# Nanobody mutants against a prophage protein

The target was a prophage protein from Enterobacteriaceae.

Target sequence: MMSTPFYKVRQLASSSGWQLRFEGRSDWLPIAAWANVEMCIDGDTVEIIIPCVASRDGCIEPTDMAAEIREVKHEQ

Starting nanobody, numbered sequentially: QVQLQESGGGLVQAGGSLRLSCAVSGITSSSNWRYWYRQAPGKQRELVAIILWGIFEGYADSAKGRFTISRDNTKNTVYLQMDNLKPEDTAVYYCNAERRSGSYWGQGTQVTVSS

A model of the two together, with the target as the first chain:
Amino acid sequence: MMSTPFYKVRQLASSSGWQLRFEGRSDWLPIAAWANVEMCIDGDTVEIIIPCVASRDGCIEPTDMAAEIREVKHEQ
Amino acid sequence: QVQLQESGGGLVQAGGSLRLSCAVSGITSSSNWRYWYRQAPGKQRELVAIILWGIFEGYADSAKGRFTISRDNTKNTVYLQMDNLKPEDTAVYYCNAERRSGSYWGQGTQVTVSS
Repeated sequence: MMSTPFYKVRQLASSSGWQLRFEGRSDWLPIAAWANVEMCIDGDTVEIIIPCVASRDGCIEPTDMAAEIREVKHEQ
Repeated sequence: QVQLQESGGGLVQAGGSLRLSCAVSGITSSSNWRYWYRQAPGKQRELVAIILWGIFEGYADSAKGRFTISRDNTKNTVYLQMDNLKPEDTAVYYCNAERRSGSYWGQGTQVTVSS
């Protein structure tokens, strides 16, 4: 069993009008922010932008588990 | 059975471009982590780029601004577009799949950048 990657958040940017869906789920959640993170994988580091969702505690948490993202569009 | 096949390597002059491909079979869509690594003779293998879930791209410092990872939505194929190549990019490039035990590697494709 391998440990999951961990992040060091470098920068957050607010998000509006975007949603994500986790693999195996049908519900869509708002993307609360976009995080520029340093992701560490087995001693190697990459910089990547990933979405964040609000946790139950009201914290903004980055996630690498999205299966799909979408922009919510409103018809006039 | 998981199989990965790299292609697109070759000899190119500095400043040139190459596009590497990695065809993946035997992995379901729920297994969506893909990597490019490289290894030059006498050096440790290093991570170059990652794409998570076919959507989120990440790059090592040595690749930022010059390399682009992507995935074809309709194929199980991952690409590495390499622009502004430098002699220090000379290496065997490997693709890798999965983020957990059971990682799978291709045979590698040689990239040689001459000055």

All structures and binding outcomes here were predicted by computation, and none was measured.

## CDR2 and the target's strands

Mutant I50T/Y59F/R99K/R100E was predicted to bind more weakly than the starting design. Binder Ile50 had rested against target Val46, and binder Tyr59 had paired backbone to backbone with target Glu47; neither CDR3 arginine had a steady contact. The mutant could not be placed reliably. Polar threonine may suit Val46 poorly, but no mutation was isolated, and the starting design was kept.

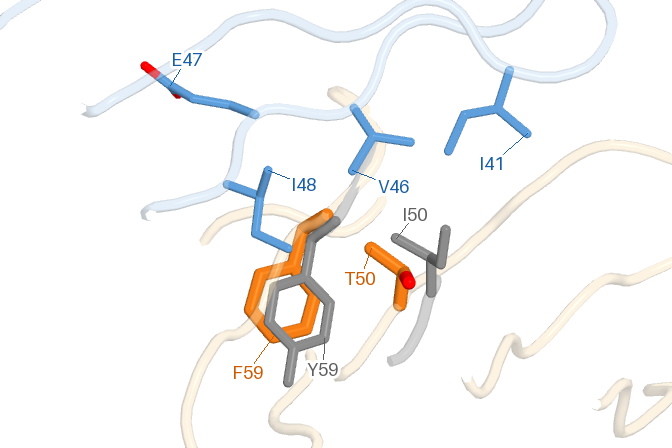
I50T and Y59F near target Val46 and Glu47, with old side chains gray, new ones orange and target residues blue. Each close-up shows one of several predicted models, with close polar atoms joined by dashes; the text goes by what most predictions agree on, which may be fewer bonds.

S30T/L52I/W53N/R100K gave a large predicted gain. In CDR2, Trp53 had hydrogen-bonded to the backbone of target Asp64 and lain against Met65 and Ala66; the smaller Asn53 bonded to the Ala66 backbone instead. Binder Ile52 kept leucine's contacts with target Met39 and Ile48, while Thr30 and Lys100 had no steady partners. A compact amide plausibly suits exposed backbone, though the credit could not be divided. All four mutations were carried forward.

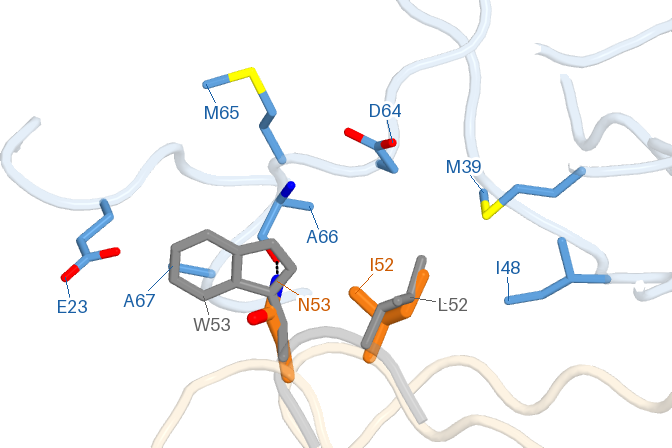
W53N and L52I beside target Met39, Ile48 and Asp64 to Ala67.

With N53W/I55E, predicted affinity was far lower than for the best design so far. No reliable complex emerged to replace the binder's Asn53 bond to target Ala66 or its Ile55 contacts with target Glu68 and Ile69. Tryptophan had been accommodated in the starting design, so suspicion also fell on Glu55, which would bring a negative charge toward Glu68.

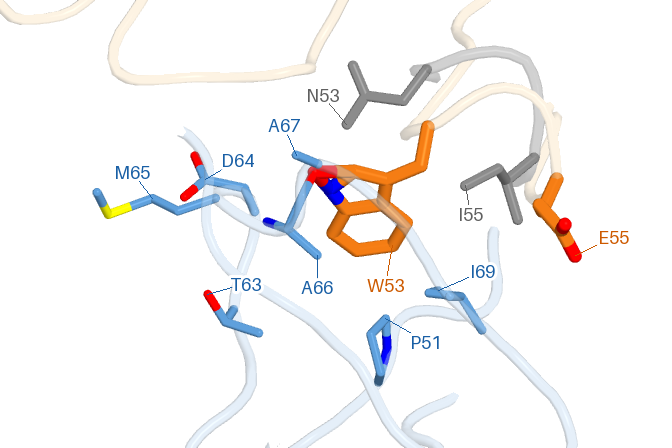
N53W and I55E near target Asp64, Ala66 and Ile69.

N53H/F56I was predicted to weaken binding. Binder His53 kept the bond to the target's Ala66 backbone and added contacts with Ala67 and Ile69. Binder Phe56 had covered target Ile48, Ile50, Pro51, Ala66 and Ile69; isoleucine reached Trp34 but let go of Ile50 and Ala66. The broad ring may fill this hydrophobic patch better, although His53 could have shared the blame.

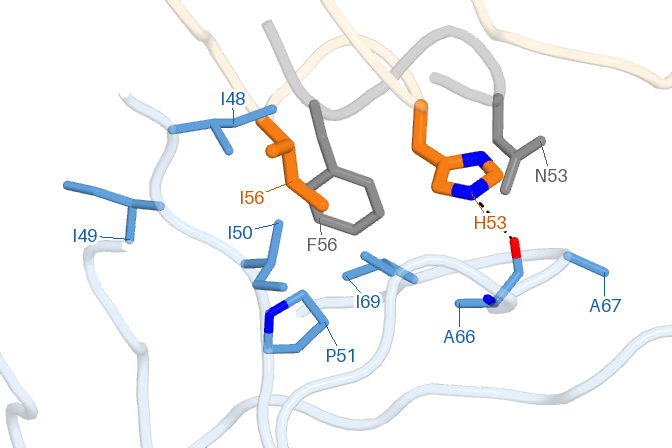
F56I and N53H against target Ile48, Ile50, Pro51, Ala66 and Ile69.

E57P/K100R was predicted to bind more tightly. Binder position 57 only grazed target Glu47 to Ile49 before and after, and the restored Arg100 had no steady partner. Framework Leu47 gained a contact with target Ile41. Proline might have stiffened CDR2 or helped by removing an acid near target Glu47, but the contacts did not settle this. The mutant became the best design so far.

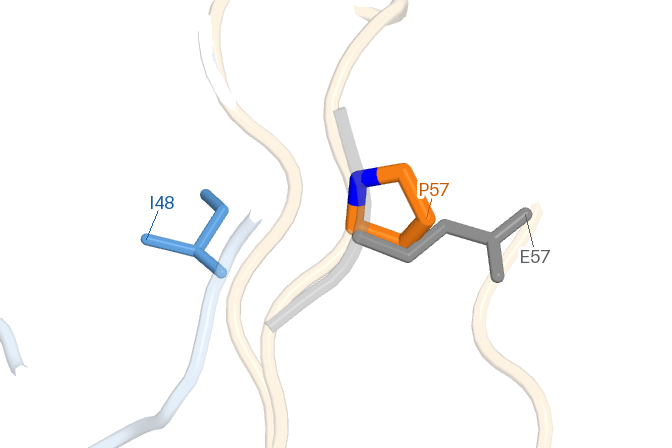
E57P beside target Ile48.

## CDR1, CDR2 and the target's loops

A predicted loss followed N32D/I55R/P57E/R99Y. Binder Ile55 had spanned target Ala67, Glu68 and Ile69, whereas arginine touched only Ile69. Binder Asn53 also lost a bond to the Asp64 backbone that it made in the best design so far. Positions 32 and 99 stayed out of steady contact. Poorer packing at 55 and the removal of Pro57 were both plausible causes.

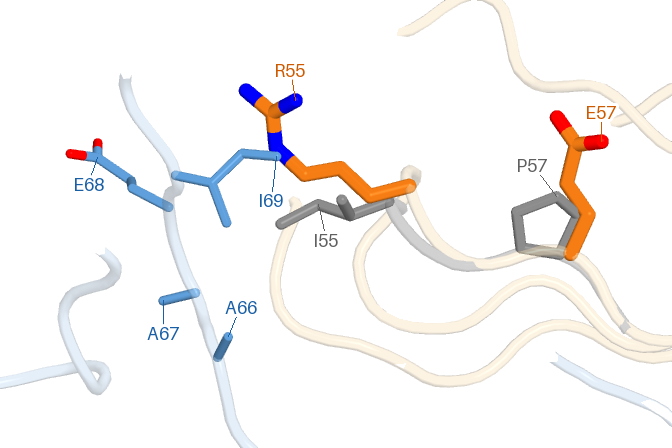
I55R and P57E, with target Ala66 to Ile69.

W33H/I50L lowered predicted affinity. In CDR1, Trp33 had lain against target Pro5, Met39 and Asp64, and the smaller, more polar histidine held none of them. Binder Leu50 still touched target Val46, while the hydrogen bond from binder Ser31 to target Glu23 disappeared. The missing indole ring seemed the likelier cause.

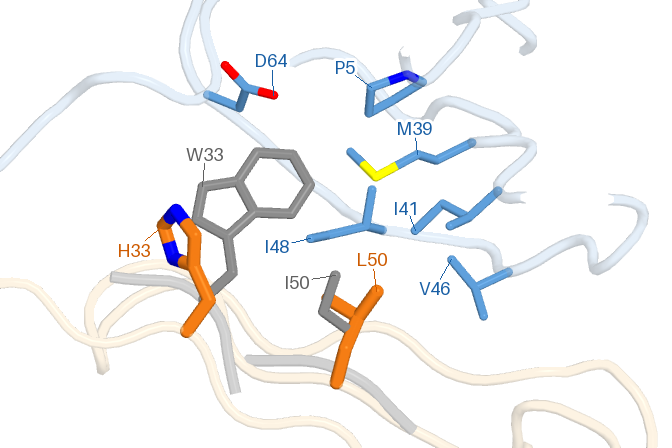
I50L and W33H among target Pro5, Met39, Val46 and Asp64.

Mutant S31D/N53E was predicted to bind much more weakly. Binder Asp31 lost serine's bond to target Glu23. Binder Glu53 touched Met65 but gave up the bonds to the Asp64 and Ala66 backbone and sat close to the like charge of Glu23. These carboxylates could not readily donate hydrogen bonds and were probably repelled by the target's acids.

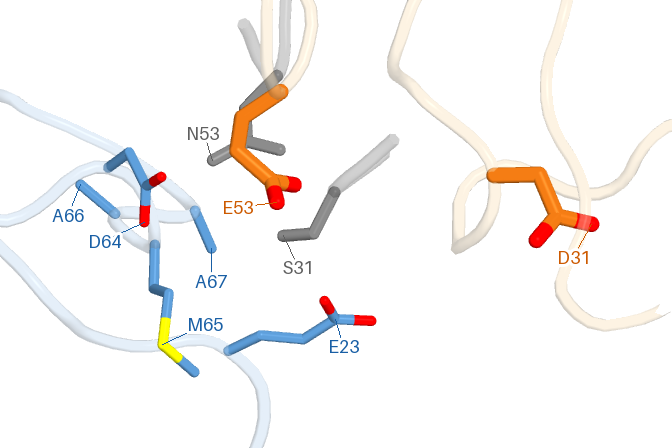
N53E and S31D near target Glu23, Asp64 and Ala66.

For N53Y/P57E, the prediction was weaker binding. Binder Tyr53 bonded to the target's Ala66 backbone and leaned on Ile69, but no longer bonded to Asp64. The binder also lost its Ser31 bond to Glu23 and its Trp33 contact with Pro5, despite gains elsewhere. The ring may have unsettled neighbouring CDR1, though the simultaneous loss of Pro57 clouded that reading.

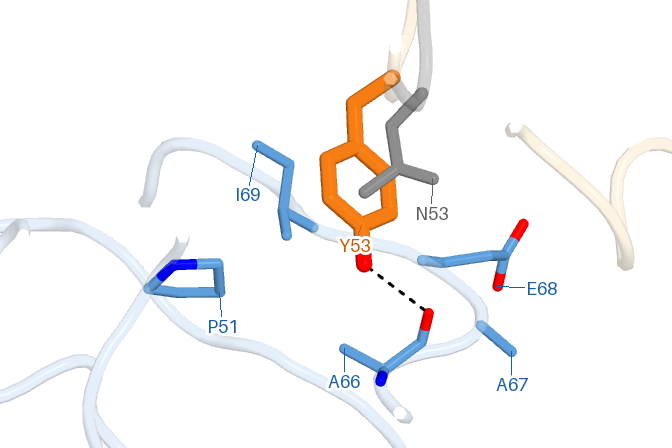
N53Y near target Ala66 and Ile69, with the old binder laid onto the new pose.

S29T/I55V was also predicted to weaken binding. Binder position 29 merely brushed target Glu23 with either side chain. Binder Val55, a carbon shorter than isoleucine, kept target Ile69 but lost Ala67 and Glu68. This suggested that reach mattered at 55 as well as hydrophobicity.

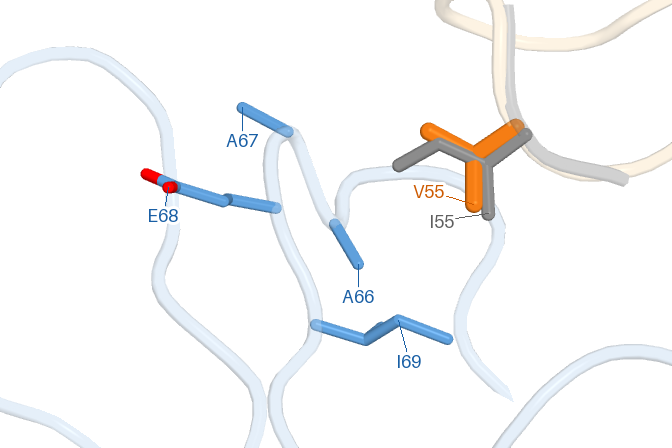
I55V beside target Ala67, Glu68 and Ile69.

N53F/R99Y brought a large predicted loss. Binder Phe53 nestled against target Pro51, Ala66 and Ile69, but its side chain could not replace asparagine's hydrogen bonds, and Tyr99 found no steady partner. The binder shifted on the target, with Ser31 leaving Glu23 and Trp33 leaving Pro5. New hydrophobic contacts apparently did not repay the lost polar ones.

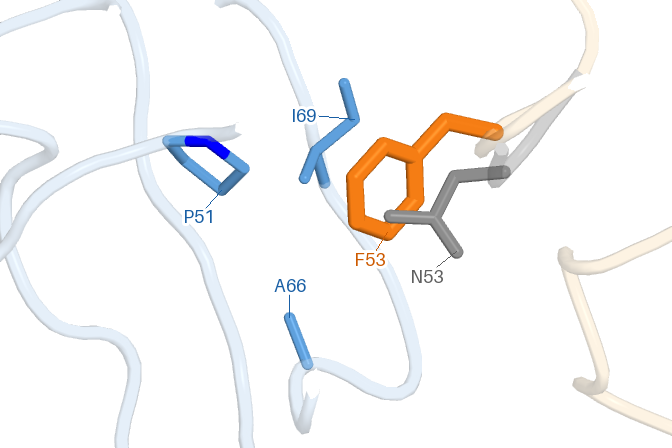
N53F near target Pro51, Ala66 and Ile69, with the old binder laid onto the new pose.

## The backbone pairing at target Glu47

G58I/Y59R was predicted to weaken binding greatly. Binder Gly58 had skimmed target Val46 to Ile48, right beside the backbone pairing of Tyr59 with Glu47. The mutant had no dependable binding arrangement. A branched side chain at 58 may have crowded the closely approaching chains.

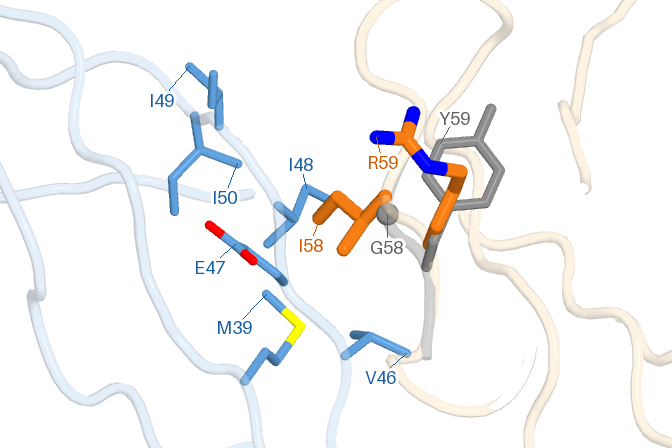
G58I and Y59R near target Val46 to Ile48, with the mutant laid onto the earlier design's pose.

Predicted affinity was likewise far lower for G58N/Y59S. These side chains were smaller than the previous pair, yet the prediction again failed to settle on a complex. That fitted a need for glycine's small size or flexibility at binder position 58, although both mutants had also removed Tyr59.

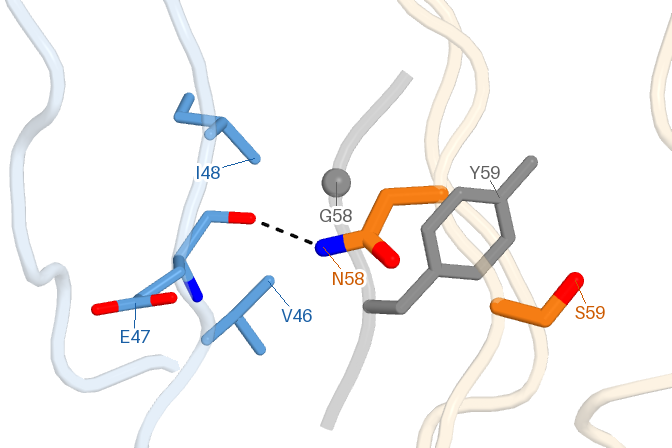
G58N and Y59S beside target Val46, Glu47 and Ile48.

S31T/Y59K was predicted to bind far more weakly. Binder Thr31 kept the bond to target Glu23 and added contact with Ala67, and Lys59 preserved the backbone pairing with Glu47. However, framework Lys64 lost its salt bridge to Glu47, even as new hydrogen bonds formed to target Asp42 and Thr45. Tyrosine may have helped hold this region in place, a role that backbone pairing alone would not fill.

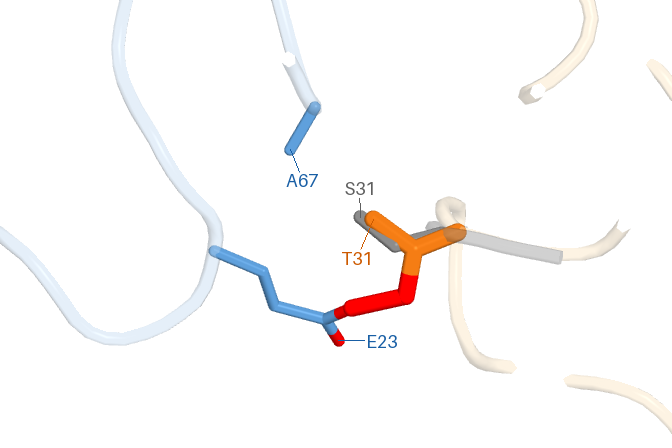
S31T between target Glu23 and Ala67.

## Target Glu23, Asp64 and the N-terminus

S31L/S101G was predicted to strengthen binding. Binder Leu31 bonded to target Glu23 through its backbone, while its side chain settled against Glu23, Met65 and Ala67. Position 101 had no steady contact before or after, but nearby binder Glu98 gained a hydrogen bond to target Ser3. Added nonpolar burial and a more flexible CDR3 could each have helped. Both mutations joined the best design so far.

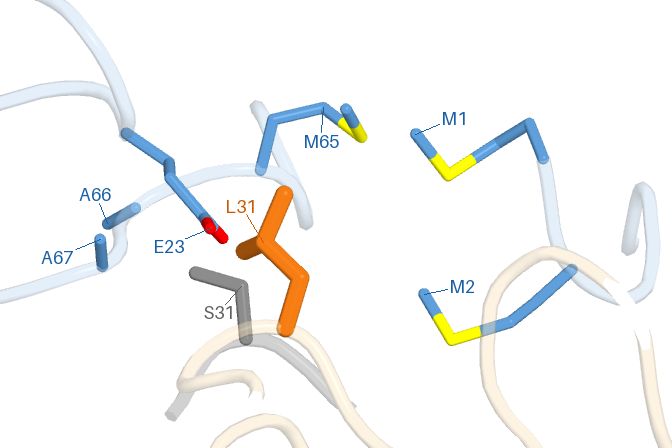
S31L among target Glu23, Met65 and Ala67.

With N53D/R99G came a large predicted loss. Binder Asn53 had bonded to the target's Asp64 and Ala66 backbone, whereas Arg99 had only brushed Met2. No trustworthy complex was obtained. Aspartate matches asparagine's shape but trades its hydrogen-bond donor for a negative charge, a likely mismatch here, though glycine could also have loosened CDR3.

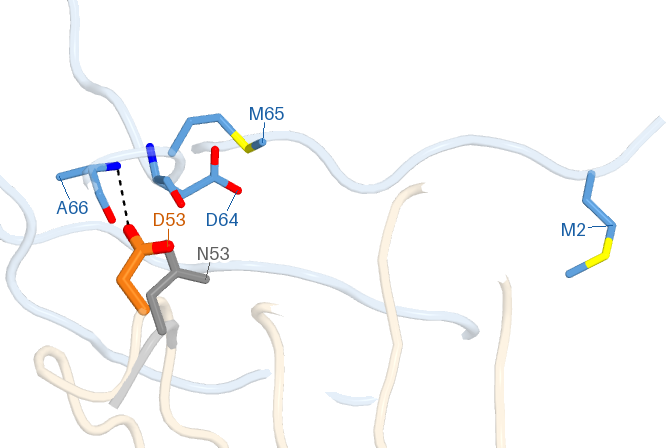
N53D and R99G near target Met2, Asp64 and Ala66.

S29A/L31H/Y59S/R99S was predicted to bind more weakly. Binder His31 touched target Met2 in place of leucine's partners Glu23, Met65 and Ala67. Binder Ser59 kept the backbone pairing with Glu47, while Ala29 and Ser99 lost faint contacts and Glu98 lost its bonds to target Ser3. The loss of leucine's packing was one plausible contributor.

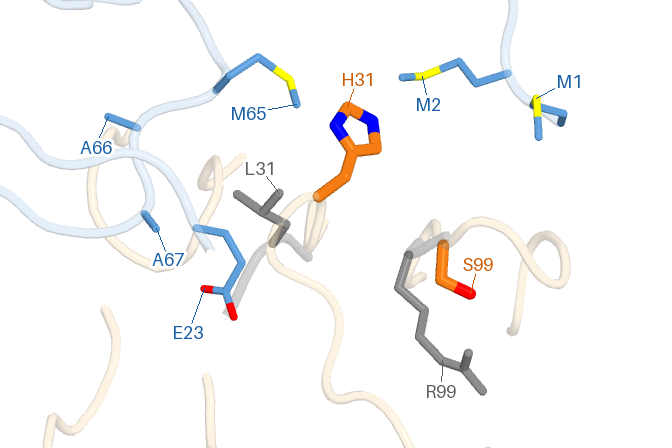
L31H and R99S near target Met2, Glu23, Met65 and Ala67.

## What the target wants from a binder

The best design overall carried S30T/S31L/L52I/W53N/E57P/S101G. It had a confidently modelled interface and was predicted to bind far more tightly than the starting nanobody.

Final sequence: QVQLQESGGGLVQAGGSLRLSCAVSGITSTLNWRYWYRQAPGKQRELVAIIINGIFPGYADSAKGRFTISRDNTKNTVYLQMDNLKPEDTAVYYCNAERRGGSYWGQGTQVTVSS

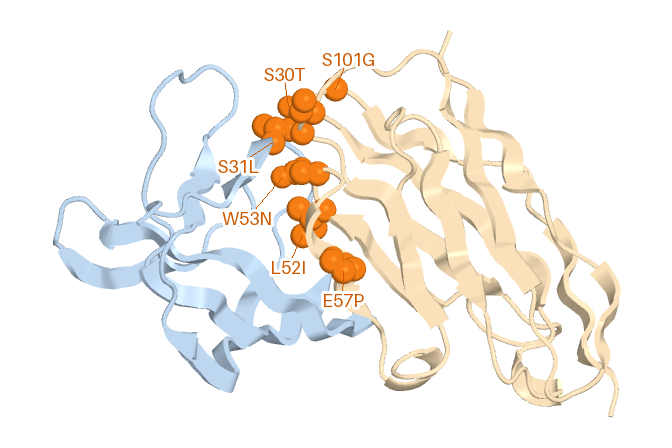
The final complex, with the target pale blue, the binder pale orange and side chains that differ from the start as orange spheres.

The predictions favored a hydrophobic core built largely from CDR2. Binder Phe56 covered the target's Ile48, Ile50, Pro51 and Ile69 patch, Ile55 reached Glu68 and Ile69, and Ile52 and the large Trp33 met Met39. Binder Leu47 and Ile50 covered target Val46, and Leu31 lay against Met65 and Ala67.

Around this core they favored precise polar contacts: a small, neutral donor, Asn53, for the target's Asp64 and Ala66 backbone, Thr30 and the Leu31 backbone for Glu23, and Glu98 for Ser3. Along the target's strand, the preferred binder stretch was Pro57, Gly58 and Tyr59, with backbone pairing and a Lys64 salt bridge to target Glu47.

Predicted binding suffered in mutants with acids at binder positions 31, 53 or 55, rings in place of Asn53, smaller side chains at 33, 55 or 56, or replacements for Gly58 and Tyr59. Because every mutant combined mutations, these preferences remain inferences about individual positions.